Fitting an antibody to a Mut7-C domain-containing protein

How does an antibody hold a surface where oily side chains and charges lie side by side? That was the problem posed by this site on a ubiquitin Mut7-C domain-containing protein from Bacillota. Leucines and isoleucines offered places to pack, but acidic and basic residues lay among them, and covering a charge without supplying a partner usually costs energy.

The target, possibly one domain of the full protein: MLITIELKGQLIWCVDKKKTIPIETFEGNLKDLIILLRLPESEIGMILVNQKKEPLSYCVKDNDHIIIVPVVGGG

The starting antibody Fv: VH: QVQLQQSAAELARPGASVKMSCKASGYTFTKFEMHWVKQRPGQGLEWIGYIDPGDGDTEYNQNFKDKTTLTADKSSSTAYMQLNSLTSEDSAVYYCARSAPLQPFLYWGQGTLVTVSA VL: DIVLTQSPASLAVSLGQRATISCRASESDTDNSFFMMNWFQQTPGQPPKLLIYGAMFLKSGVPARFSGSGSGTDFSLNIHPMEEDDTAMYFCQQRRGDIYTFGGGTKLEIK

All structures and binding changes described here are a computational model's predictions, not experimental observations. Numbering runs sequentially along each chain. Antibody residues carry a VH or VL label, and unlabelled residues belong to the target.

In the starting model, VH Arg98 formed a salt bridge with Glu24, and VL Arg95 formed another with Asp16. VH Leu102 rested on Val15 and Leu37, while VL Tyr53 and VL Phe57 met the helix carrying Leu36. A script chose the substitutions, and each mutant was built on the current lead and compared with it.

VH A100L, in CDR-H3, was predicted to improve binding. The alanine had only grazed Pro22 and Glu24, whereas leucine packed against both and against Ile23. The longer nonpolar side chain probably filled spare room along this strand, outweighing a lost hydrogen bond from VH Gln103 to Thr25. VL Arg95 now sat near the like-charged Lys18. This mutant became the current lead.

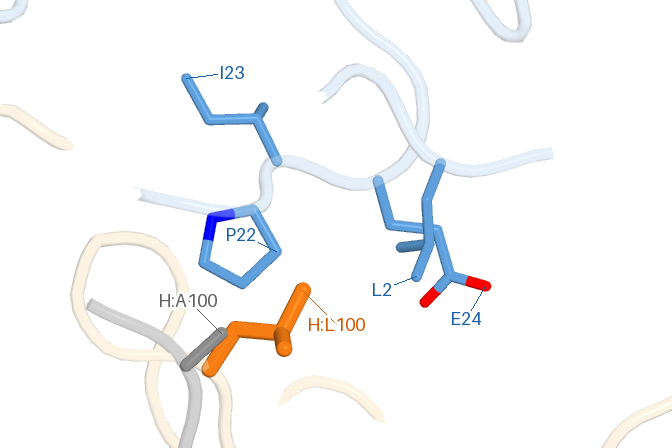
VH A100L beside Leu2, Pro22, Ile23 and Glu24, with the old side chain gray, the new one orange and target residues blue. The close-ups each come from a single predicted structure, whose polar contacts are dashed; the discussion ignores those that don't recur across predictions.

For VL F35T/R95Y, the predicted effect was positive. VL Phe35 had made no stable contact, but the threonine made a backbone hydrogen bond to Arg38. Tyrosine at VL 95 only brushed Asp16 and Lys18, and removed the positive charge next to that lysine. Either less repulsion or a better-placed CDR-L1 could account for the gain, and both substitutions were carried forward.

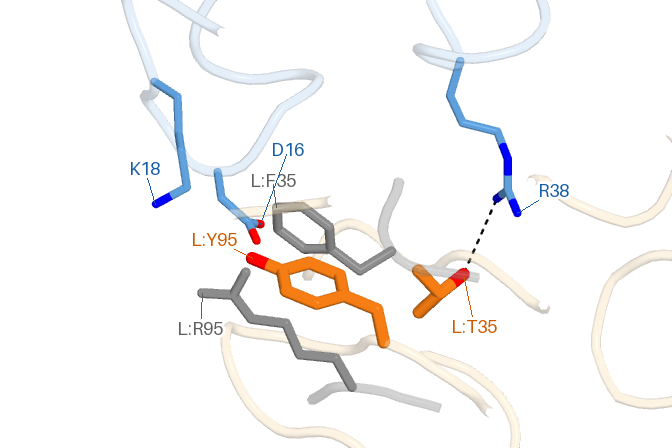
VL F35T/R95Y with Asp16, Lys18 and Arg38.

VH R98T/L102N with VL T35K was predicted to impair binding severely. No reliable complex emerged, so only the old contacts offered clues. Threonine could not replace the salt bridge to Glu24, asparagine was a polar substitute for a leucine touching Val15, Lys18 and Ile21, and lysine risked repulsion from Arg38.

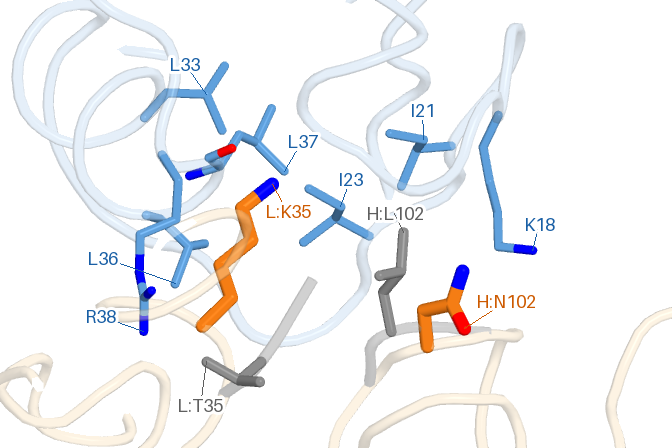
VH L102N and VL T35K laid onto the earlier pose, with Lys18, Ile21, Leu37 and Arg38 among the residues shown.

Combining VH L100Y/L102D with VL Y53L had a strongly negative predicted effect, and the model could not place the antibody with confidence. VL Tyr53, a framework residue, had packed on Thr25, Phe26 and Leu36 and hydrogen-bonded to the backbone of Thr25 and Glu27. Leucine lacks both its ring and its hydroxyl. Aspartate at VH 102 also put a charge where nonpolar packing had been.

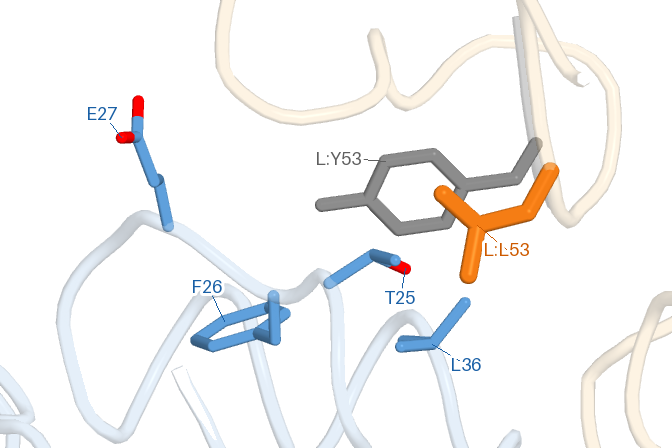
VL Y53L with Thr25, Phe26, Glu27 and Leu36.

VH L100M plus VL S33R/Y53S was predicted to be highly damaging, with no dependable binding geometry. Methionine is a fairly conservative replacement for the leucine on Pro22, and VL Ser33 had scarcely reached Asp16. Losing the tyrosine was therefore a plausible cause, since serine holds its hydroxyl too close to the backbone to span the same distance.

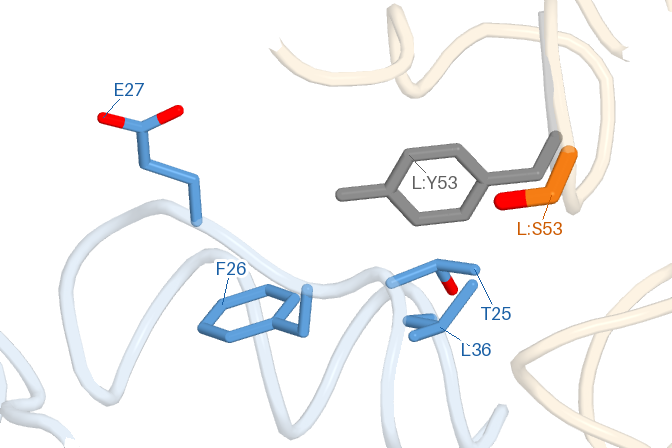
VL Y53S superimposed on the earlier pose, near Thr25, Phe26, Glu27 and Leu36.

VL F34S/Y53D/G54E was predicted to weaken binding greatly, and its pose was uncertain. VL Phe34 had lain against Val15, Leu37 and Arg38, with a backbone hydrogen bond to Asp16. The mutant removed that ring along with the tyrosine's and introduced two acids near Leu36, probably a poor match for a hydrophobic helix face.

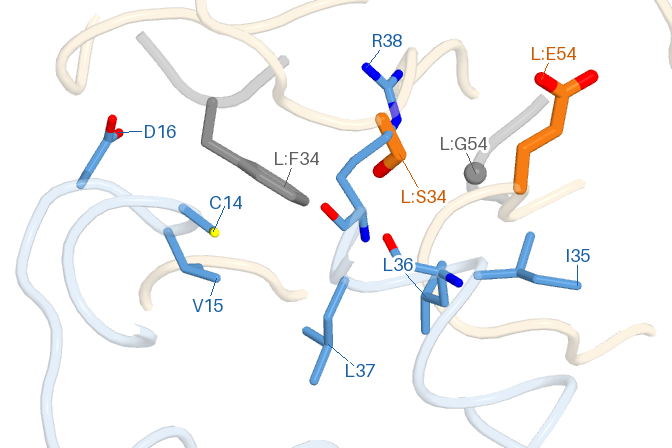
VL F34S/G54E overlaid on the earlier pose, with Val15, Asp16, Leu36, Leu37 and Arg38 among the residues drawn.

VH L102I/F105L/L106T was predicted to be advantageous. Isoleucine kept the packing on Lys18 and Ile21, though not on Val15, and VH 105 had no lasting target contact before or after. At VH 106, threonine replaced packing against Thr25 with a hydrogen bond, and VH Gln103 gained a bond to the backbone of the same residue. Better polar pairing there may have offset the lost bonds from VL Tyr53 to Thr25 and VL Thr35 to Arg38. All three substitutions entered the current lead.

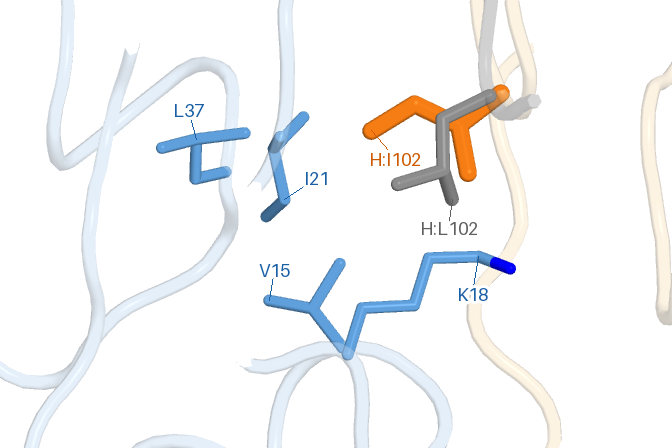
VH L102I with Val15, Lys18, Ile21 and Leu37.

The predicted effect of VH L100W/Y107F was sharply negative. Leucine had packed on Pro22 and Ile23, but tryptophan retained only Pro22. VH 107 was in marginal contact with Glu24 either way. The bulky indole may have fitted the strand poorly, although so small a contact change did not fully explain the loss.

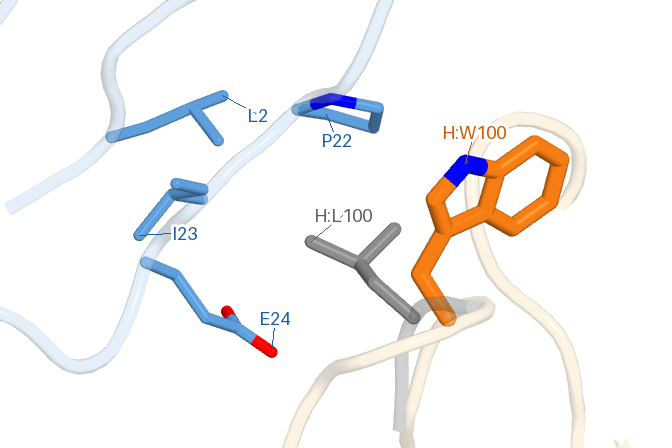
VH L100W with Leu2, Pro22, Ile23 and Glu24.

With VL F57L/S60N, predicted binding fell steeply. The phenylalanine had covered Asp32, Ile35 and Leu36, while leucine kept Leu36, picked up Phe26 and lost the other two. VL 60 stayed at the fringe of Glu27. This suggested that a broad ring suited the helix better than a smaller aliphatic group.

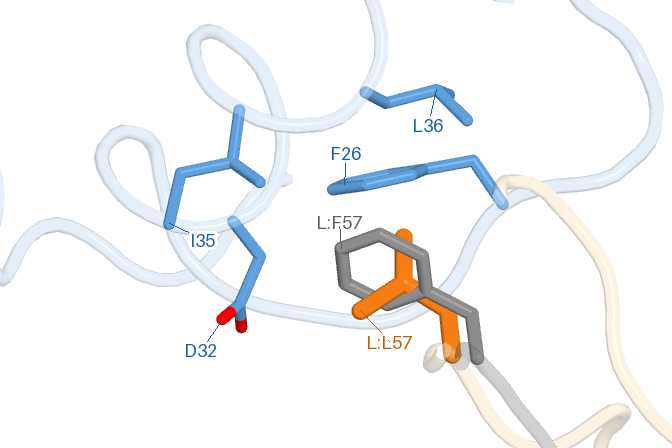
VL F57L with Phe26, Asp32, Ile35 and Leu36.

VL G54S was predicted to impair binding. Glycine had hardly touched Leu36, and serine added a hydrogen bond to Arg38, with further contacts appearing elsewhere. Those gains did not explain the outcome. One possibility was that this spot in CDR-L2 needed glycine's small size or backbone freedom.

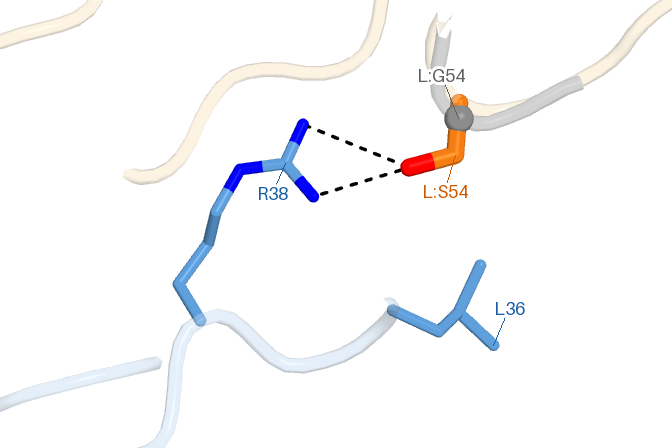
VL G54S with Leu36 and Arg38.

VH P101R together with VL M36G/Y95R was predicted to be very damaging. The proline had only skimmed Lys18; arginine reached Asp16 for a salt bridge but also pressed its charge against that lysine. Glycine gave up the packing of VL Met36 on the target's Leu36, and VL Arg95 made little contact. VH Ile102 lost Lys18 and Ile21 as well. One new ion pair apparently could not pay for all this.

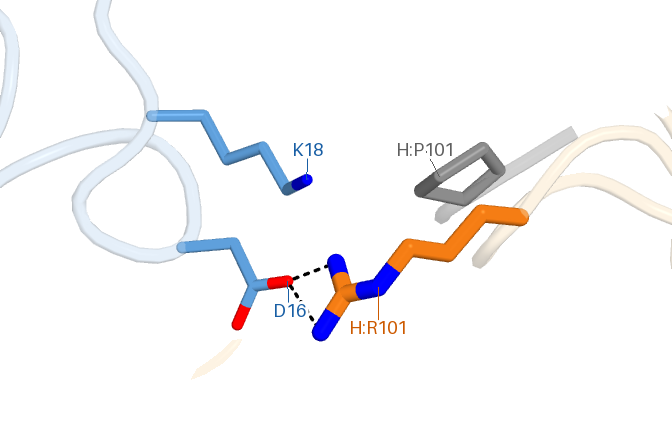
VH P101R with Asp16 and Lys18.

For VL T35L/Y53I/Y95H, the model predicted a large loss of binding. VL Leu35 restored the backbone bond to Arg38, and histidine lost the faint contacts of VL Tyr95. Isoleucine at VL 53 kept only Thr25, surrendering Phe26, Leu36 and the bond to the Glu27 backbone. VH Gln103 also lost its bonds to the target backbone, hinting that the tyrosine helped position CDR-H3.

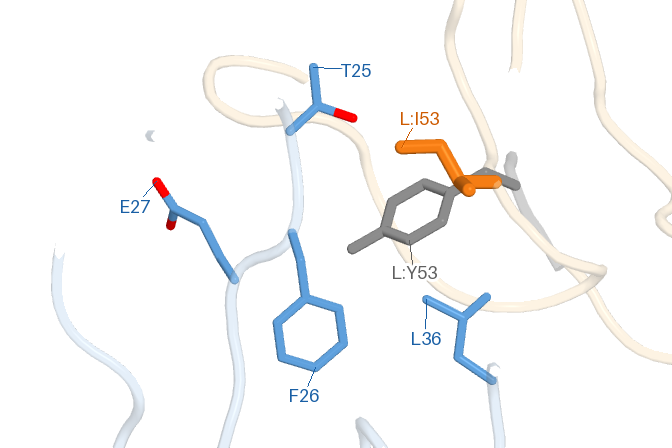
VL Y53I with Thr25, Phe26, Glu27 and Leu36.

VH L100E/I102V with VL G54A had a markedly negative predicted effect and yielded no trustworthy pose. Glutamate put an acid where leucine had packed on Pro22 and Ile23, close to the already negative Glu24. Valine shortened the side chain that had reached Lys18 and Ile21, and alanine added bulk near Leu36. Any of these could have contributed.

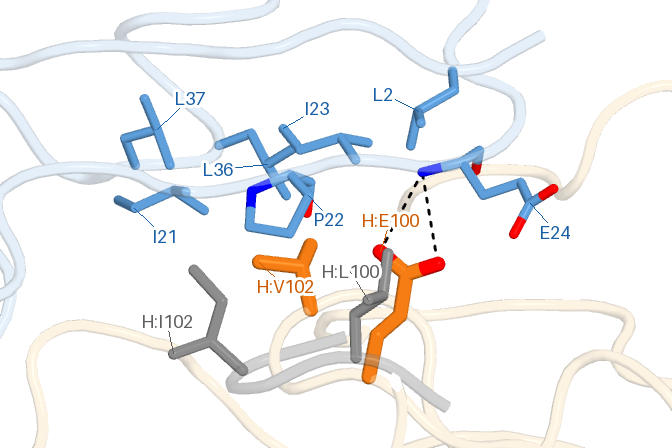
VH L100E/I102V with nearby residues including Ile21, Pro22, Ile23 and Glu24.

Pairing VH I102G with VL F34W/Y53L was predicted to impair binding heavily. Glycine abandoned the contacts with Lys18 and Ile21. Tryptophan still covered Val15 and Leu37 but lost Arg38 and the backbone bond to Asp16, and VL Leu53 merely grazed Thr25. Both VH hydrogen bonds to Thr25 disappeared too, so the damage was probably spread across the interface.

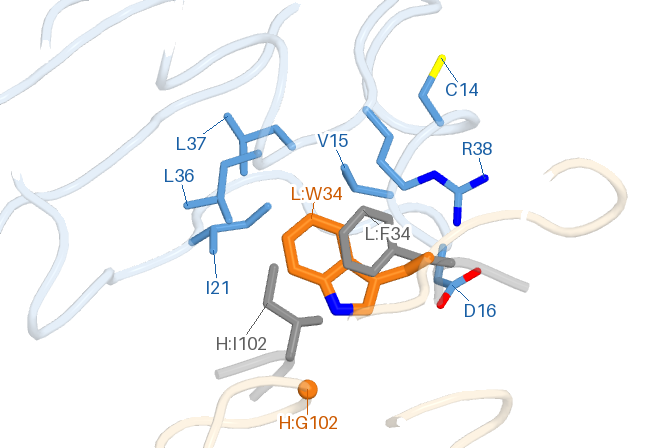
VL F34W and VH I102G with Val15, Asp16, Ile21, Leu37 and Arg38 among the residues shown.

VH R98I/L100S plus VL Y95W was predicted to be deeply damaging, and the model settled on no convincing complex. Isoleucine could not pair with Glu24, and serine offered little nonpolar surface to Pro22 and Ile23. These seemed likelier causes than the change at the lightly engaged VL 95.

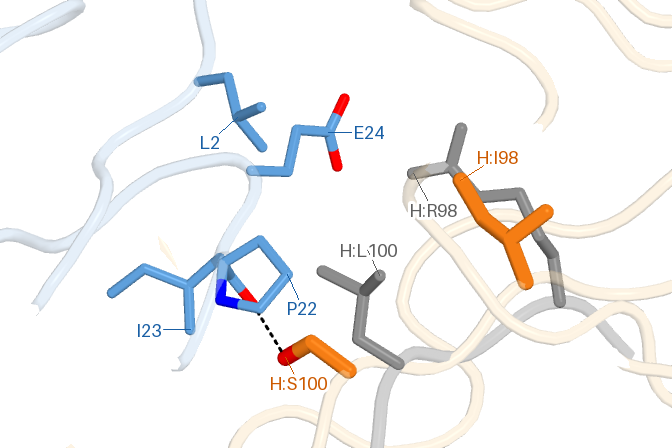
VH R98I/L100S with Leu2, Pro22, Ile23 and Glu24.

For VL G54A alone, the predicted effect was negative. Like glycine, alanine made only glancing contact with Leu36, while VH Leu100 gained packing on Glu24. The contacts again gave no explanation, but with both serine and alanine disfavored, a need for glycine itself became more plausible.

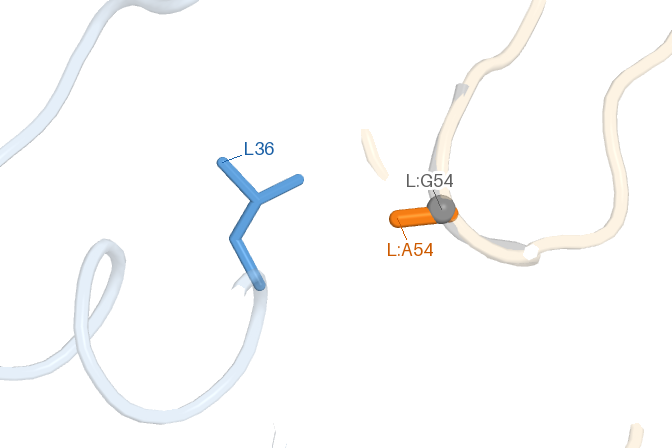
VL G54A next to Leu36.

VH R98H/L100K was predicted to reduce binding drastically, leaving the pose unresolved. Histidine is shorter than arginine and mostly uncharged at neutral pH, making it a weak partner for Glu24. Lysine placed a charge at the leucine's nonpolar contact with Pro22 and Ile23, and did not appear to stand in for the arginine.

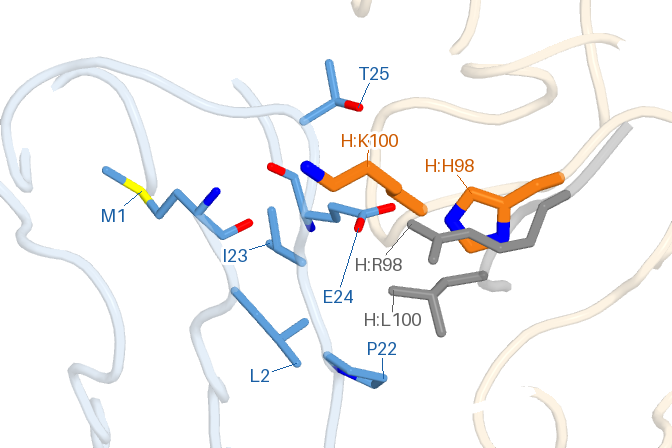
VH R98H/L100K laid onto the earlier pose, with Pro22, Ile23, Glu24 and Thr25 among the residues drawn.

VL Y53F/M56K/G97N carried a large predicted penalty. Phenylalanine kept Thr25 and Leu36 but lost Phe26 and, lacking a hydroxyl, the bond to the Glu27 backbone. VL 56 and VL 97 remained on the margins of Ile35 and Asp16, respectively, while VH Ile102 lost its packing. The hydroxyl may well have mattered, though it was never removed on its own.

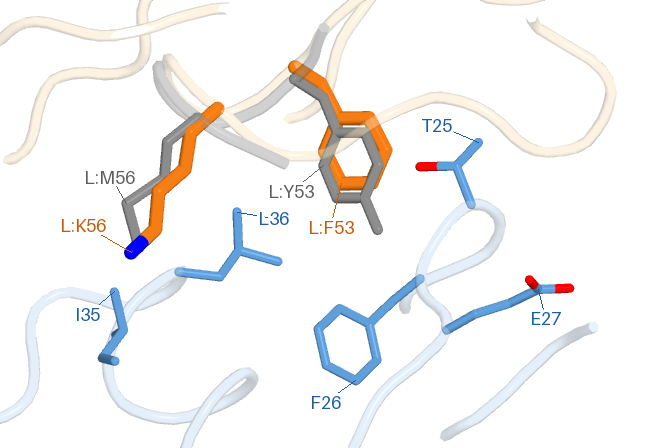
VL Y53F/M56K with Thr25, Phe26, Glu27, Ile35 and Leu36.

The best design overall carried VH A100L/L102I/F105L/L106T and VL F35T/R95Y. It was predicted to bind far better than the starting antibody, with a confidently modelled interface.

Its sequence: VH: QVQLQQSAAELARPGASVKMSCKASGYTFTKFEMHWVKQRPGQGLEWIGYIDPGDGDTEYNQNFKDKTTLTADKSSSTAYMQLNSLTSEDSAVYYCARSLPIQPLTYWGQGTLVTVSA VL: DIVLTQSPASLAVSLGQRATISCRASESDTDNSFTMMNWFQQTPGQPPKLLIYGAMFLKSGVPARFSGSGSGTDFSLNIHPMEEDDTAMYFCQQYRGDIYTFGGGTKLEIK

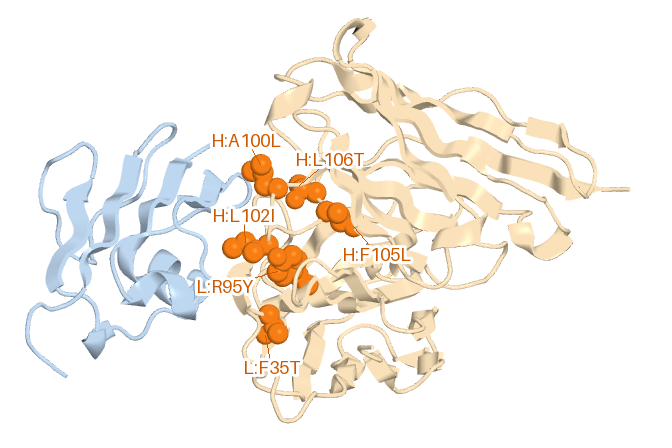
The final complex, with the target pale blue, the antibody pale orange and side chains that differ from the start as orange spheres.

On the VH side, the predictions favored a long positive side chain facing Glu24, supplied by VH Arg98, and medium-sized aliphatic residues nearby: VH Leu100 on Pro22 and Ile23, and VH Ile102 on Lys18 and Ile21. Hydrogen-bonding groups completed the fit, with VH Gln103 engaging the backbone of Glu24 and Thr25, and VH Thr106 bonding to Thr25.

On the VL side, they favored aromatic rings: VL Phe34 over Val15, Leu37 and Arg38, VL Phe57 along the helix at Asp32, Ile35 and Leu36, and VL Tyr53 across Thr25, Phe26 and Leu36, bonded to the Glu27 backbone. VL Met36 added packing on Leu36.

The predictions argued against replacing those rings, adding positive charge near Lys18, putting charged or oversized groups at VH 100, or making VH 102 polar or tiny. Most of that evidence came from combined substitutions, so individual contributions remained uncertain. The most direct warning was to leave VL Gly54 alone, since even a serine that added a hydrogen bond was predicted to impair binding.